# Reading a nanobody interface on mouse Dorip1

Let us begin with a tyrosine. It sat on a strand of our target, mouse dopamine receptor-interacting protein 1 (Dorip1), offering a ring to pack against and a hydroxyl for hydrogen bonding. Facing it was a nanobody of 119 residues.

The target: MKTLFEEIKASIKNNYNQDRSFWRPVLPWGGVFTIKAGRKAVSCTPLYVEIRLKNTCTIDGFLMLLYVILNENESFPRELSLHFGREFVDCFLYLMDTYSFTTVKLLWIWDKMEKQQYKSEVHKASLVIDLFGNEHDNFTKNLENLMSTIQGSYCSNWHCPTRVQEDQQRTISINPPQEIPHGNLIRLAVDELFCSKIELCEERGCGGLREFSQRVFCHGAPPFVVLNMQHWKPEDLAYVPYYLDLSDHKYLLEGATLFNKEEHHYSAAFQIDGHWMHYDGLRNVNLILLNKPPEFLLLSSLVYIRATEK

The starting nanobody: EVQLVESGGGLVQPGGSLRLSCAASGWTFSHYGMSWVRQAPGKGLEWVAGISPSGGITDYVDSVRGRFTISRDNAKKSLYLQMNSLRAEDTAVYYCAKGWTPSTYEDYRGQGTLVTVSS

Predicted starting complex, target first:
């Protein structure tokens, strides 16, 4: 697999099209990559002549979003190269620019996923790679370095057994508030996770007040953030905030990933000019306007892009 | 852009006092705890004191407890360190830092201000 991947990369470099333009990709579900034999006979029979991808919906929406993010600001490819690696970013952009969608999925699978995170087997000259699973295992787990946050706190009681605490999170998981106030519940839940605050200390018998600093990104404010939206209802799409203030940076809504529980299928939506435009790679259609929140789709993730200072 | 500017250092005799100041800009100062850290010649960084976002909670390294007082003025976006009963071992470059516990203060610092305690 690594040797084949290196051959794919070399072939791309030899055929690189330098004419680039910006656009939003629409990736079809799955994919087939055919390995072409050279004009000269090889001394041994290849193990397989094609690669078939199945159940790629867990990564498809994020790959489309990543392409948009990398093209949002001229600095973002350099900033994200520190995390993904320069070669990955360069190859990713080239493959997306040249409509090599199955190959870009292979790039992600082989460069960013661990072998135990997917099933692969050879069936009569075809290598079948099956990404059945969830968004975390297949994509957002790789973002934990970018998404890691920490919040420190002290309790006012000098005798508190946990007087000094730090809470480090590898992901940004936003849960609905326990108390249900009116209004924008998503913004309130984000504030509950991030903002400085003073609360009664939760340590049993302590009785002190615990003061929290504002939560910060461990490695600085990233070019984009992914909010994991477990336990949120489909109707909450109507109240997704257009922007968030995180670590003293403004972040603007770009899109969401959505989950159909009955089909075990992920799709995505982009926020374009105040409208939700739905992508579903299984159906191989263009972006479709969502006039209202679909009742059968659950909110899975929200994606926000760091605003450029003016 | 984040900026931290320390001042108030100088040469002082043992038993003397100094007051350090830190001017902060580039973020919402009142939302974060703050620290003073120091670096003695040839040594690593040592966390000295921390203060909560509101200013209501403070903590100190044992070697300075009772001699140093950390404070802040959120309206002026300023952090202070009153140093009394100074000793030769307090000689260091002093930095202010965003973050308020020994394990969570940020590495980003200003230029620092030198405190020299000698006769």
């Amino acid at each position: 697999m690594k040797t084949l991947f290196e051959e794919i990369k070399a072939s791309i470099k030899n055929n690189y099209n330098q004419d680039r333009s910006f656009w939003r990709p629409v990736l079809p579900w799955g994919g087939v990559f055919t390995i072409k034999a050279g004009r000269k006979a090889v001394s041994c029979t290849p193990l397989y002549v094609e690669i078939r991808l199945k159940n790629t919906c867990t990564i498809d929406g994020f790959l489309m979003l990543l392409y948009v993010i990398l093209n949002e600001n001229e600095s973002f490819p350099r900033e994200l190269s520190l995390h993904f690696g320069r070669e990955f970013v360069d190859c990713f952009l080239y493959l997306m620019d040249t409509y090599s969608f199955t190959t870009v999925k292979l790039l992600w699978i082989w460069d960013k996923m661990e072998k135990q995170q997917y099933k692969s087997e050879v069936h009569k000259a075809s290598l079948v790679i099956d990404l059945f699973g969830n968004e975390h295992d297949n994509f957002t787990k790789n973002l934990e370095n970018l998404m890691s946050t920490i919040q420190g706190s002290y309790c006012s009681n000098w005798h508190c057994p946990t007087r000094v605490q730090e809470d480090q999170q590898r992901t940004i998981s936003i849960n609905p508030p326990q108390e249900i106030p009116h209004g924008n519940l998503i913004r309130l839940a984000v504030d509950e996770l991030f903002c400085s605050k003073i609360e009664l200390c939760e340590e049993r018998g302590c009785g002190g007040l615990r003061e929290f600093s504002q939560r910060v990104f461990c490695h600085g404010a990233p070019p984009f953030v992914v909010l994991n939206m477990q336990h949120w209802k489909p109707e909450d799409l109507a109240y997704v905030p257009y922007y968030l203030d995180l670590s003293d940076h403004k972040y603007l809504l770009e899109g969401a990933t959505l989950f159909n529980k009955e089909e075990h299928h992920y799709s995505a939506a982009f926020q374009i000019d105040g409208h939700w435009m739905h992508y579903d790679g299984l159906r191989n259609v263009n972006l479709i306007l969502l006039n209202k929140p679909p009742e059968f789709l659950l909110l899975s993730s929200l994606v926000y892009i760091r605003a450029t200072e003016k | 852009e984040v900026q931290l500017v320390e001042s108030g250092g100088g040469l002082v005799q043992p038993g003397g006092s100094l007051r350090l100041s830190c001017a902060a800009s580039g973020w919402t100062f009142s939302h974060y705890g703050m620290s003073w850290v120091r670096q003695a010649p040839g040594k690593g960084l040592e966390w000295v004191a921390g203060i909560s976002p509101s200013g209501g909670i403070t903590d100190y390294v044992d070697s300075v407890r009772g001699r140093f007082t950390i404070s802040r003025d959120n309206a002026k976006k300023s952090l202070y360190l009153q140093m009394n009963s100074l000793r030769a071992e307090d000689t260091a470059v002093y930095y202010c830092a965003k973050g308020w516990t020994p394990s969570t203060y940020e590495d980003y610092r200003g230029q620092g201000t030198l405190v020299t305690v000698s006769s």

Every structure and outcome here came from computation, and none from measurement. Residues are numbered sequentially along each chain, without an antibody scheme.

That tyrosine was the target's Y154, and the binder's I57, D59 and W100 gathered around it. The binder's CDR2 loop also met the target's E211 and R163, while CDR1 reached Q214 and D248, and CDR3 reached E166. We will compare each variant with the working design, meaning the best one up to that point.

## 1. W27->D

W27->D, in CDR1, was predicted to be highly unfavorable for binding. The tryptophan had rested against the target's D248, and with aspartate the binder could not be placed reliably. Putting one negative charge beside another, while removing a broad packing surface, was a plausible cause.

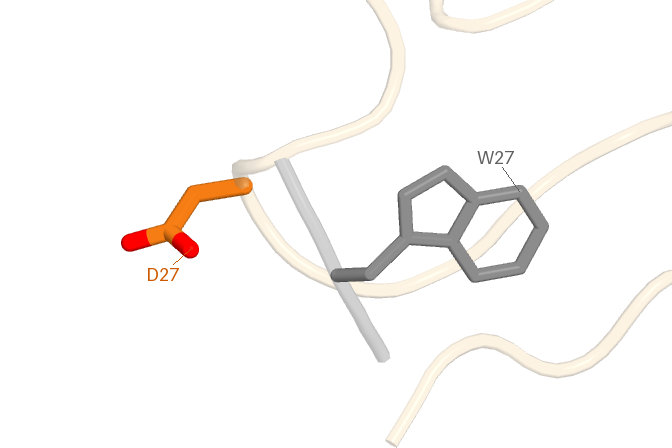
W27->D, with the old binder laid onto the new pose, the old side chain gray and the new orange; target residues, blue in close-ups, were too distant to draw. Here and below, any dashes link polar atoms that lie close in one sampled model; the text goes by what most predictions agree on, which may be fewer bonds.

## 2. W27->F

Following W27->F, the binder was predicted to bind the target more strongly. Phenylalanine only grazed the target's D248, where tryptophan had packed, so added contact did not explain the gain. Perhaps a smaller, uncharged ring was easier to accommodate. This variant became the working design.

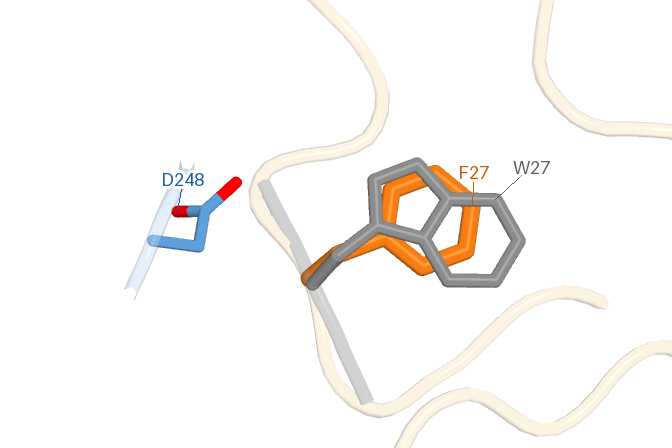
W27->F beside the target's D248.

## 3. Y32->S and E106->W

The sequence containing Y32->S and E106->W was modelled as binding with roughly unchanged tightness. In CDR1, Y32 had lain against the target's Q214, V216 and D248 and hydrogen-bonded to D248, whereas serine merely brushed S213. Position 106, in CDR3, made no lasting contact in either form.

Elsewhere, the binder's W100 and T101 gained contacts, including with the target's G152, while its T58, S103 and T104 lost some. These shifts may have cancelled out. Neither substitution was kept.

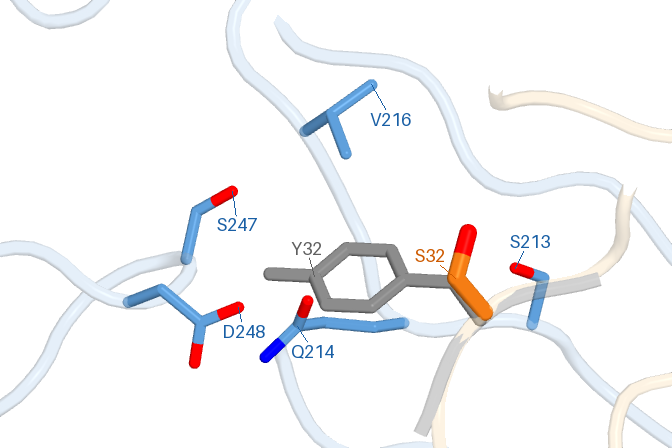
Y32->S with the target's S213, Q214, V216, S247 and D248.

## 4. S52->N

S52->N, in CDR2, was computed to be strongly unfavorable for binding. Serine had nestled against the target's E211 and hydrogen-bonded to it, and the variant yielded no trustworthy pose. Asparagine can donate hydrogen bonds too, so the difficulty may have been its greater size and different geometry. Serine stayed.

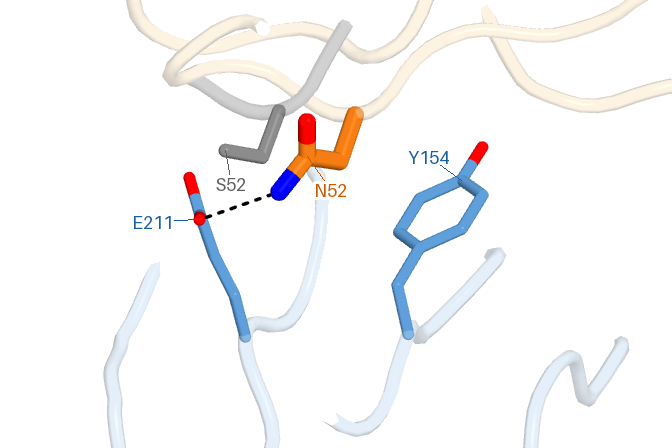
S52->N with the target's Y154 and E211.

## 5. T101->N

Following T101->N, in CDR3, the binder was expected to bind far more weakly. Threonine had packed against the target's Y154, V164 and E166 and hydrogen-bonded to E166. With asparagine, the binder's placement became uncertain. Threonine offers a methyl group beside its hydroxyl, and a polar amide probably could not do the work of both. The substitution was dropped.

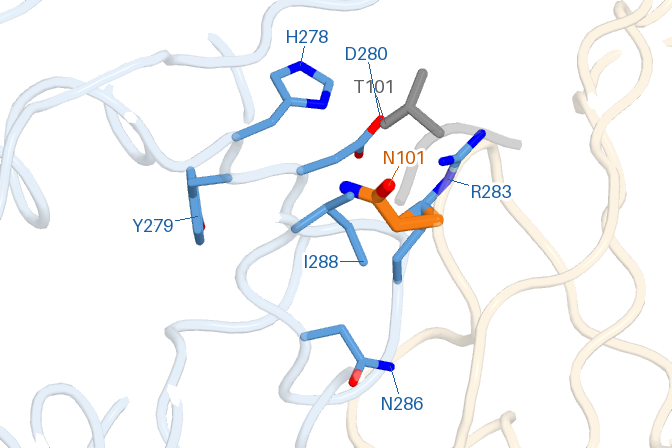
T101->N, with the old binder laid onto the new pose and the target's H278, Y279, D280 and R283 among the residues drawn.

## 6. S103->G and E106->F

The sequence containing S103->G and E106->F bound the target more tightly in the prediction. Glycine gave up serine's packing and side-chain hydrogen bond with the target's E166, but kept the backbone hydrogen bond. F106, like the glutamate before it, had no regular partner, and the binder's T101 gained packing on the target's G152.

Glycine may have let CDR3 settle differently, but we cannot credit either substitution alone. Both entered the working design.

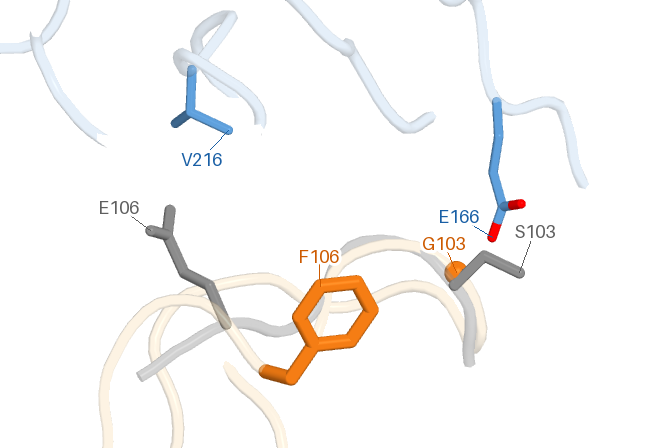
S103->G and E106->F with the target's E166 and V216.

## 7. S52->E and F106->E

Together, S52->E and F106->E were predicted to be very unfavorable for binding. No dependable complex emerged. The first replaced a hydroxyl bonded to the target's E211 with a carboxylate likely to repel it, while the second changed a residue without stable contacts. Position 52 was thus the likelier cause, though the pair left that unproven. Neither went forward.

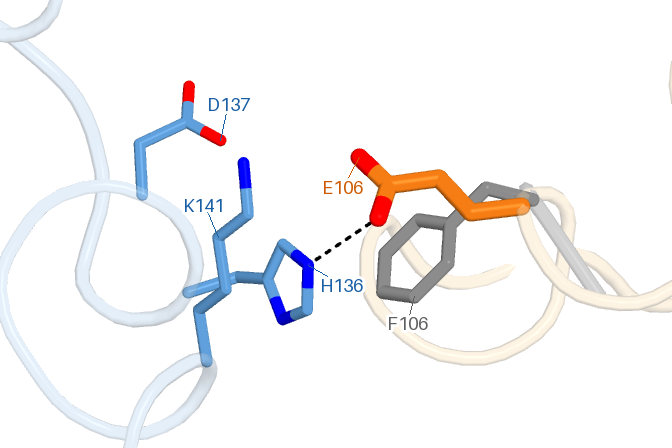
F106->E, with the old binder laid onto the new pose, near the target's H136, D137 and K141.

## 8. D59->N and F106->E

Following D59->N and F106->E, modelled binding was much weaker. In CDR2, D59 had formed a salt bridge with the target's R163, and had packed on and hydrogen-bonded to Y154. The variant had no convincing pose. Asparagine keeps roughly aspartate's shape without its charge, which pointed toward the salt bridge, although F106->E may have contributed. The working design stood.

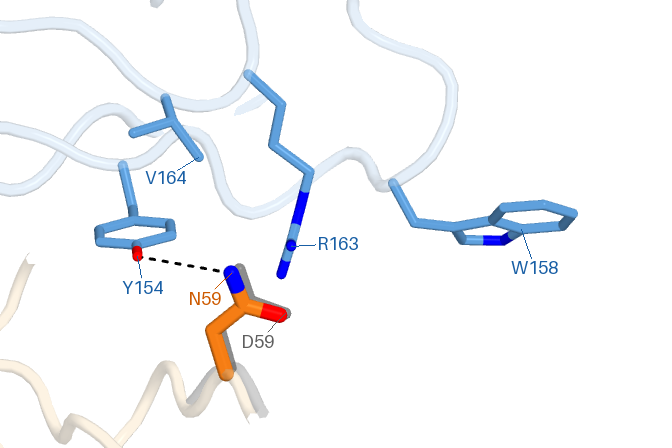
D59->N with the target's Y154, W158, R163 and V164.

## 9. S54->T and F106->E

The sequence containing S54->T and F106->E was predicted to bind far more loosely. In CDR2, S54 had hydrogen-bonded to the target's E211 through backbone and side chain, and the variant could not be positioned with confidence. Threonine retains the hydroxyl, but its methyl may have crowded the loop. Again the accompanying substitution clouded the reading, and both were set aside.

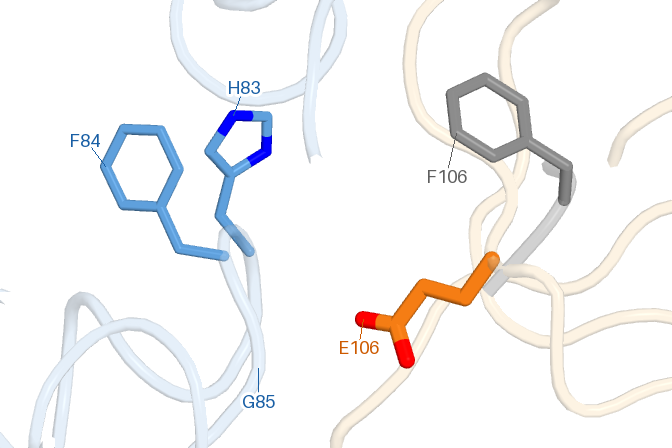
F106->E, with the old binder laid onto the new pose, near the target's H83, F84 and G85.

## 10. G50->T

G50->T, in CDR2, was computed to be favorable for binding. Here we return to our tyrosine: glycine had made no consistent contact, whereas threonine packed against the target's Y154. The binder's W100 also gained packing on the target's E211 and F212, although D59 lost its hydrogen bond to Y154. Filling space beside the ring apparently outweighed that loss, and T50 joined the working design.

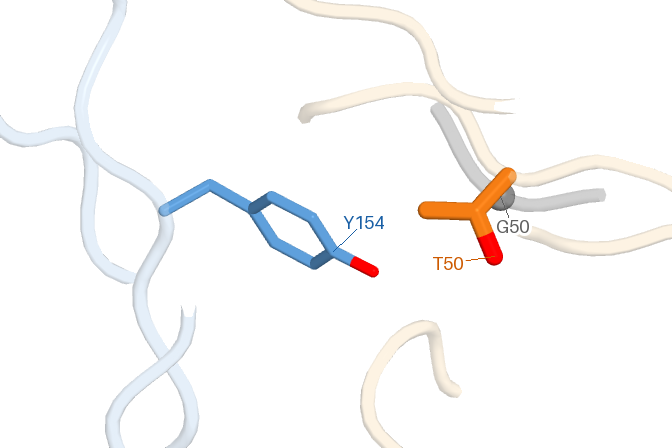
G50->T beside the target's Y154.

## 11. D59->N

Following D59->N alone, the binder was predicted to bind much more weakly. Aspartate had packed against the target's Y154 and W158 and paired with the positive charge of R163, while asparagine only skimmed R163 and V164. Other CDR2 residues gained packing, but the binder's F27 and W100 lost some.

This time the substitution was isolated, strengthening the inference that the negative charge mattered. D59 remained.

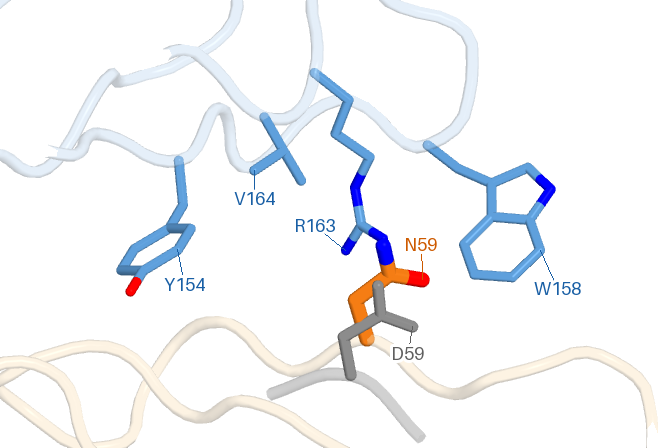
D59->N among the target's Y154, W158, R163 and V164.

## 12. S54->N

The sequence containing S54->N was modelled as binding far more loosely. Serine's hydrogen bonds to the target's E211 gave way to a complex too uncertain to interpret. Threonine and asparagine are both polar and both larger than serine, so limited room would fit both results at this position. Serine was retained.

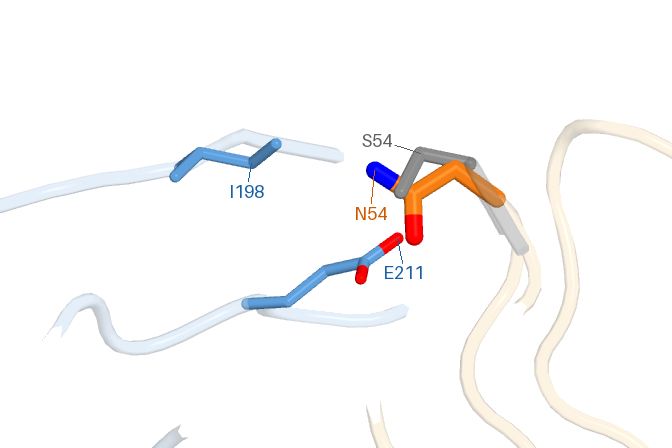
S54->N with the target's I198 and E211.

## 13. S52->N and D59->F

The combination of S52->N and D59->F was expected to be severely unfavorable for binding. It removed a hydroxyl bonded to the target's E211 and the charge paired with R163, and no credible pose resulted. S52->N had already been costly alone, so we learned little about phenylalanine at 59. Neither was adopted.

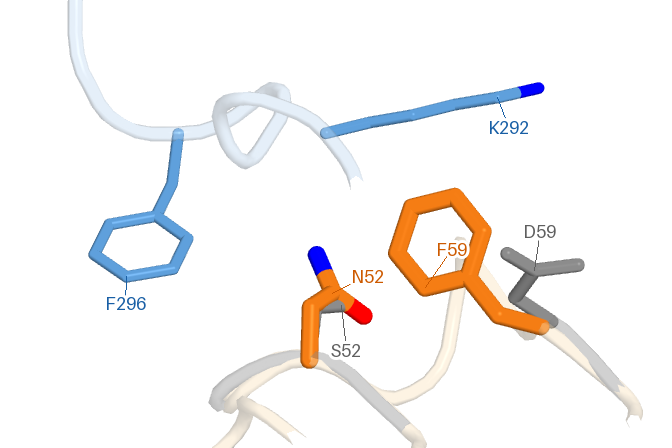
D59->F and S52->N, with the old binder laid onto the new pose, near the target's K292 and F296.

## 14. Y32->S and F106->G

Following Y32->S and F106->G, predicted binding was probably weaker. Serine again surrendered tyrosine's contacts with the target's Q214, V216 and D248 for a faint touch on S213, and position 106 still had no steady partner.

The binder's W100 gained a hydrogen bond to S213, but F27 lost its packing on D248, H31 a hydrogen bond to Q214, and G33 its backbone bond to S213. CDR1 seemed to loosen, though either substitution could have contributed. Both were left behind.

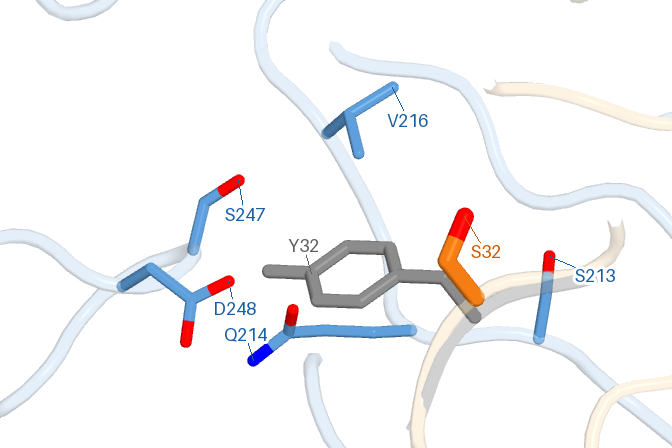
Y32->S alongside the target's S213, Q214, V216, S247 and D248.

## What the target asked of a binder

The best design overall carried W27->F, G50->T, S103->G and E106->F. Its predicted binding was far better than that of the starting nanobody, and its interface was modelled with confidence.

Its sequence: EVQLVESGGGLVQPGGSLRLSCAASGFTFSHYGMSWVRQAPGKGLEWVATISPSGGITDYVDSVRGRFTISRDNAKKSLYLQMNSLRAEDTAVYYCAKGWTPGTYFDYRGQGTLVTVSS

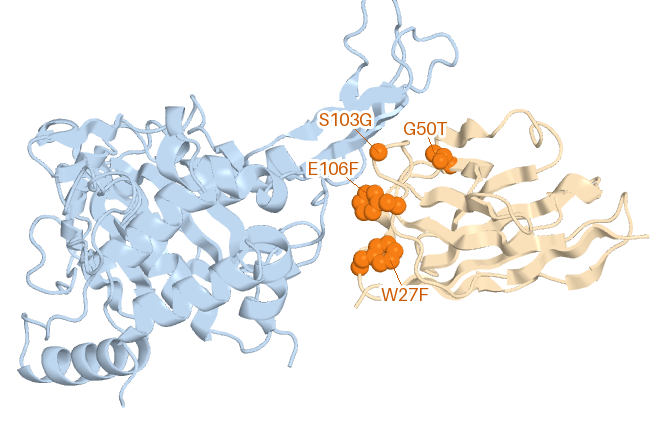
The whole final complex, with the target pale blue, the binder pale orange and the side chains that differ from the start as orange spheres.

So what should we take away? In CDR2, the predictions favored small hydroxyl side chains at 52 and 54 for the target's E211, a negative charge at 59 for R163, and threonine at 50 against Y154. In CDR3, they favored threonine at 101, spanning the target's Y154 and E166, and glycine at 103 together with phenylalanine at 106. The binder's W100 packed broadly across the site, but was never varied.

In CDR1, they favored phenylalanine at 27 and, less certainly, tyrosine at 32, both by the target's D248. They argued against placing acids opposite D248 or E211, enlarging the serines at 52 and 54, neutralizing D59, or trading T101 for asparagine. On this surface, even a modest exchange of one polar side chain for another could carry a large predicted cost.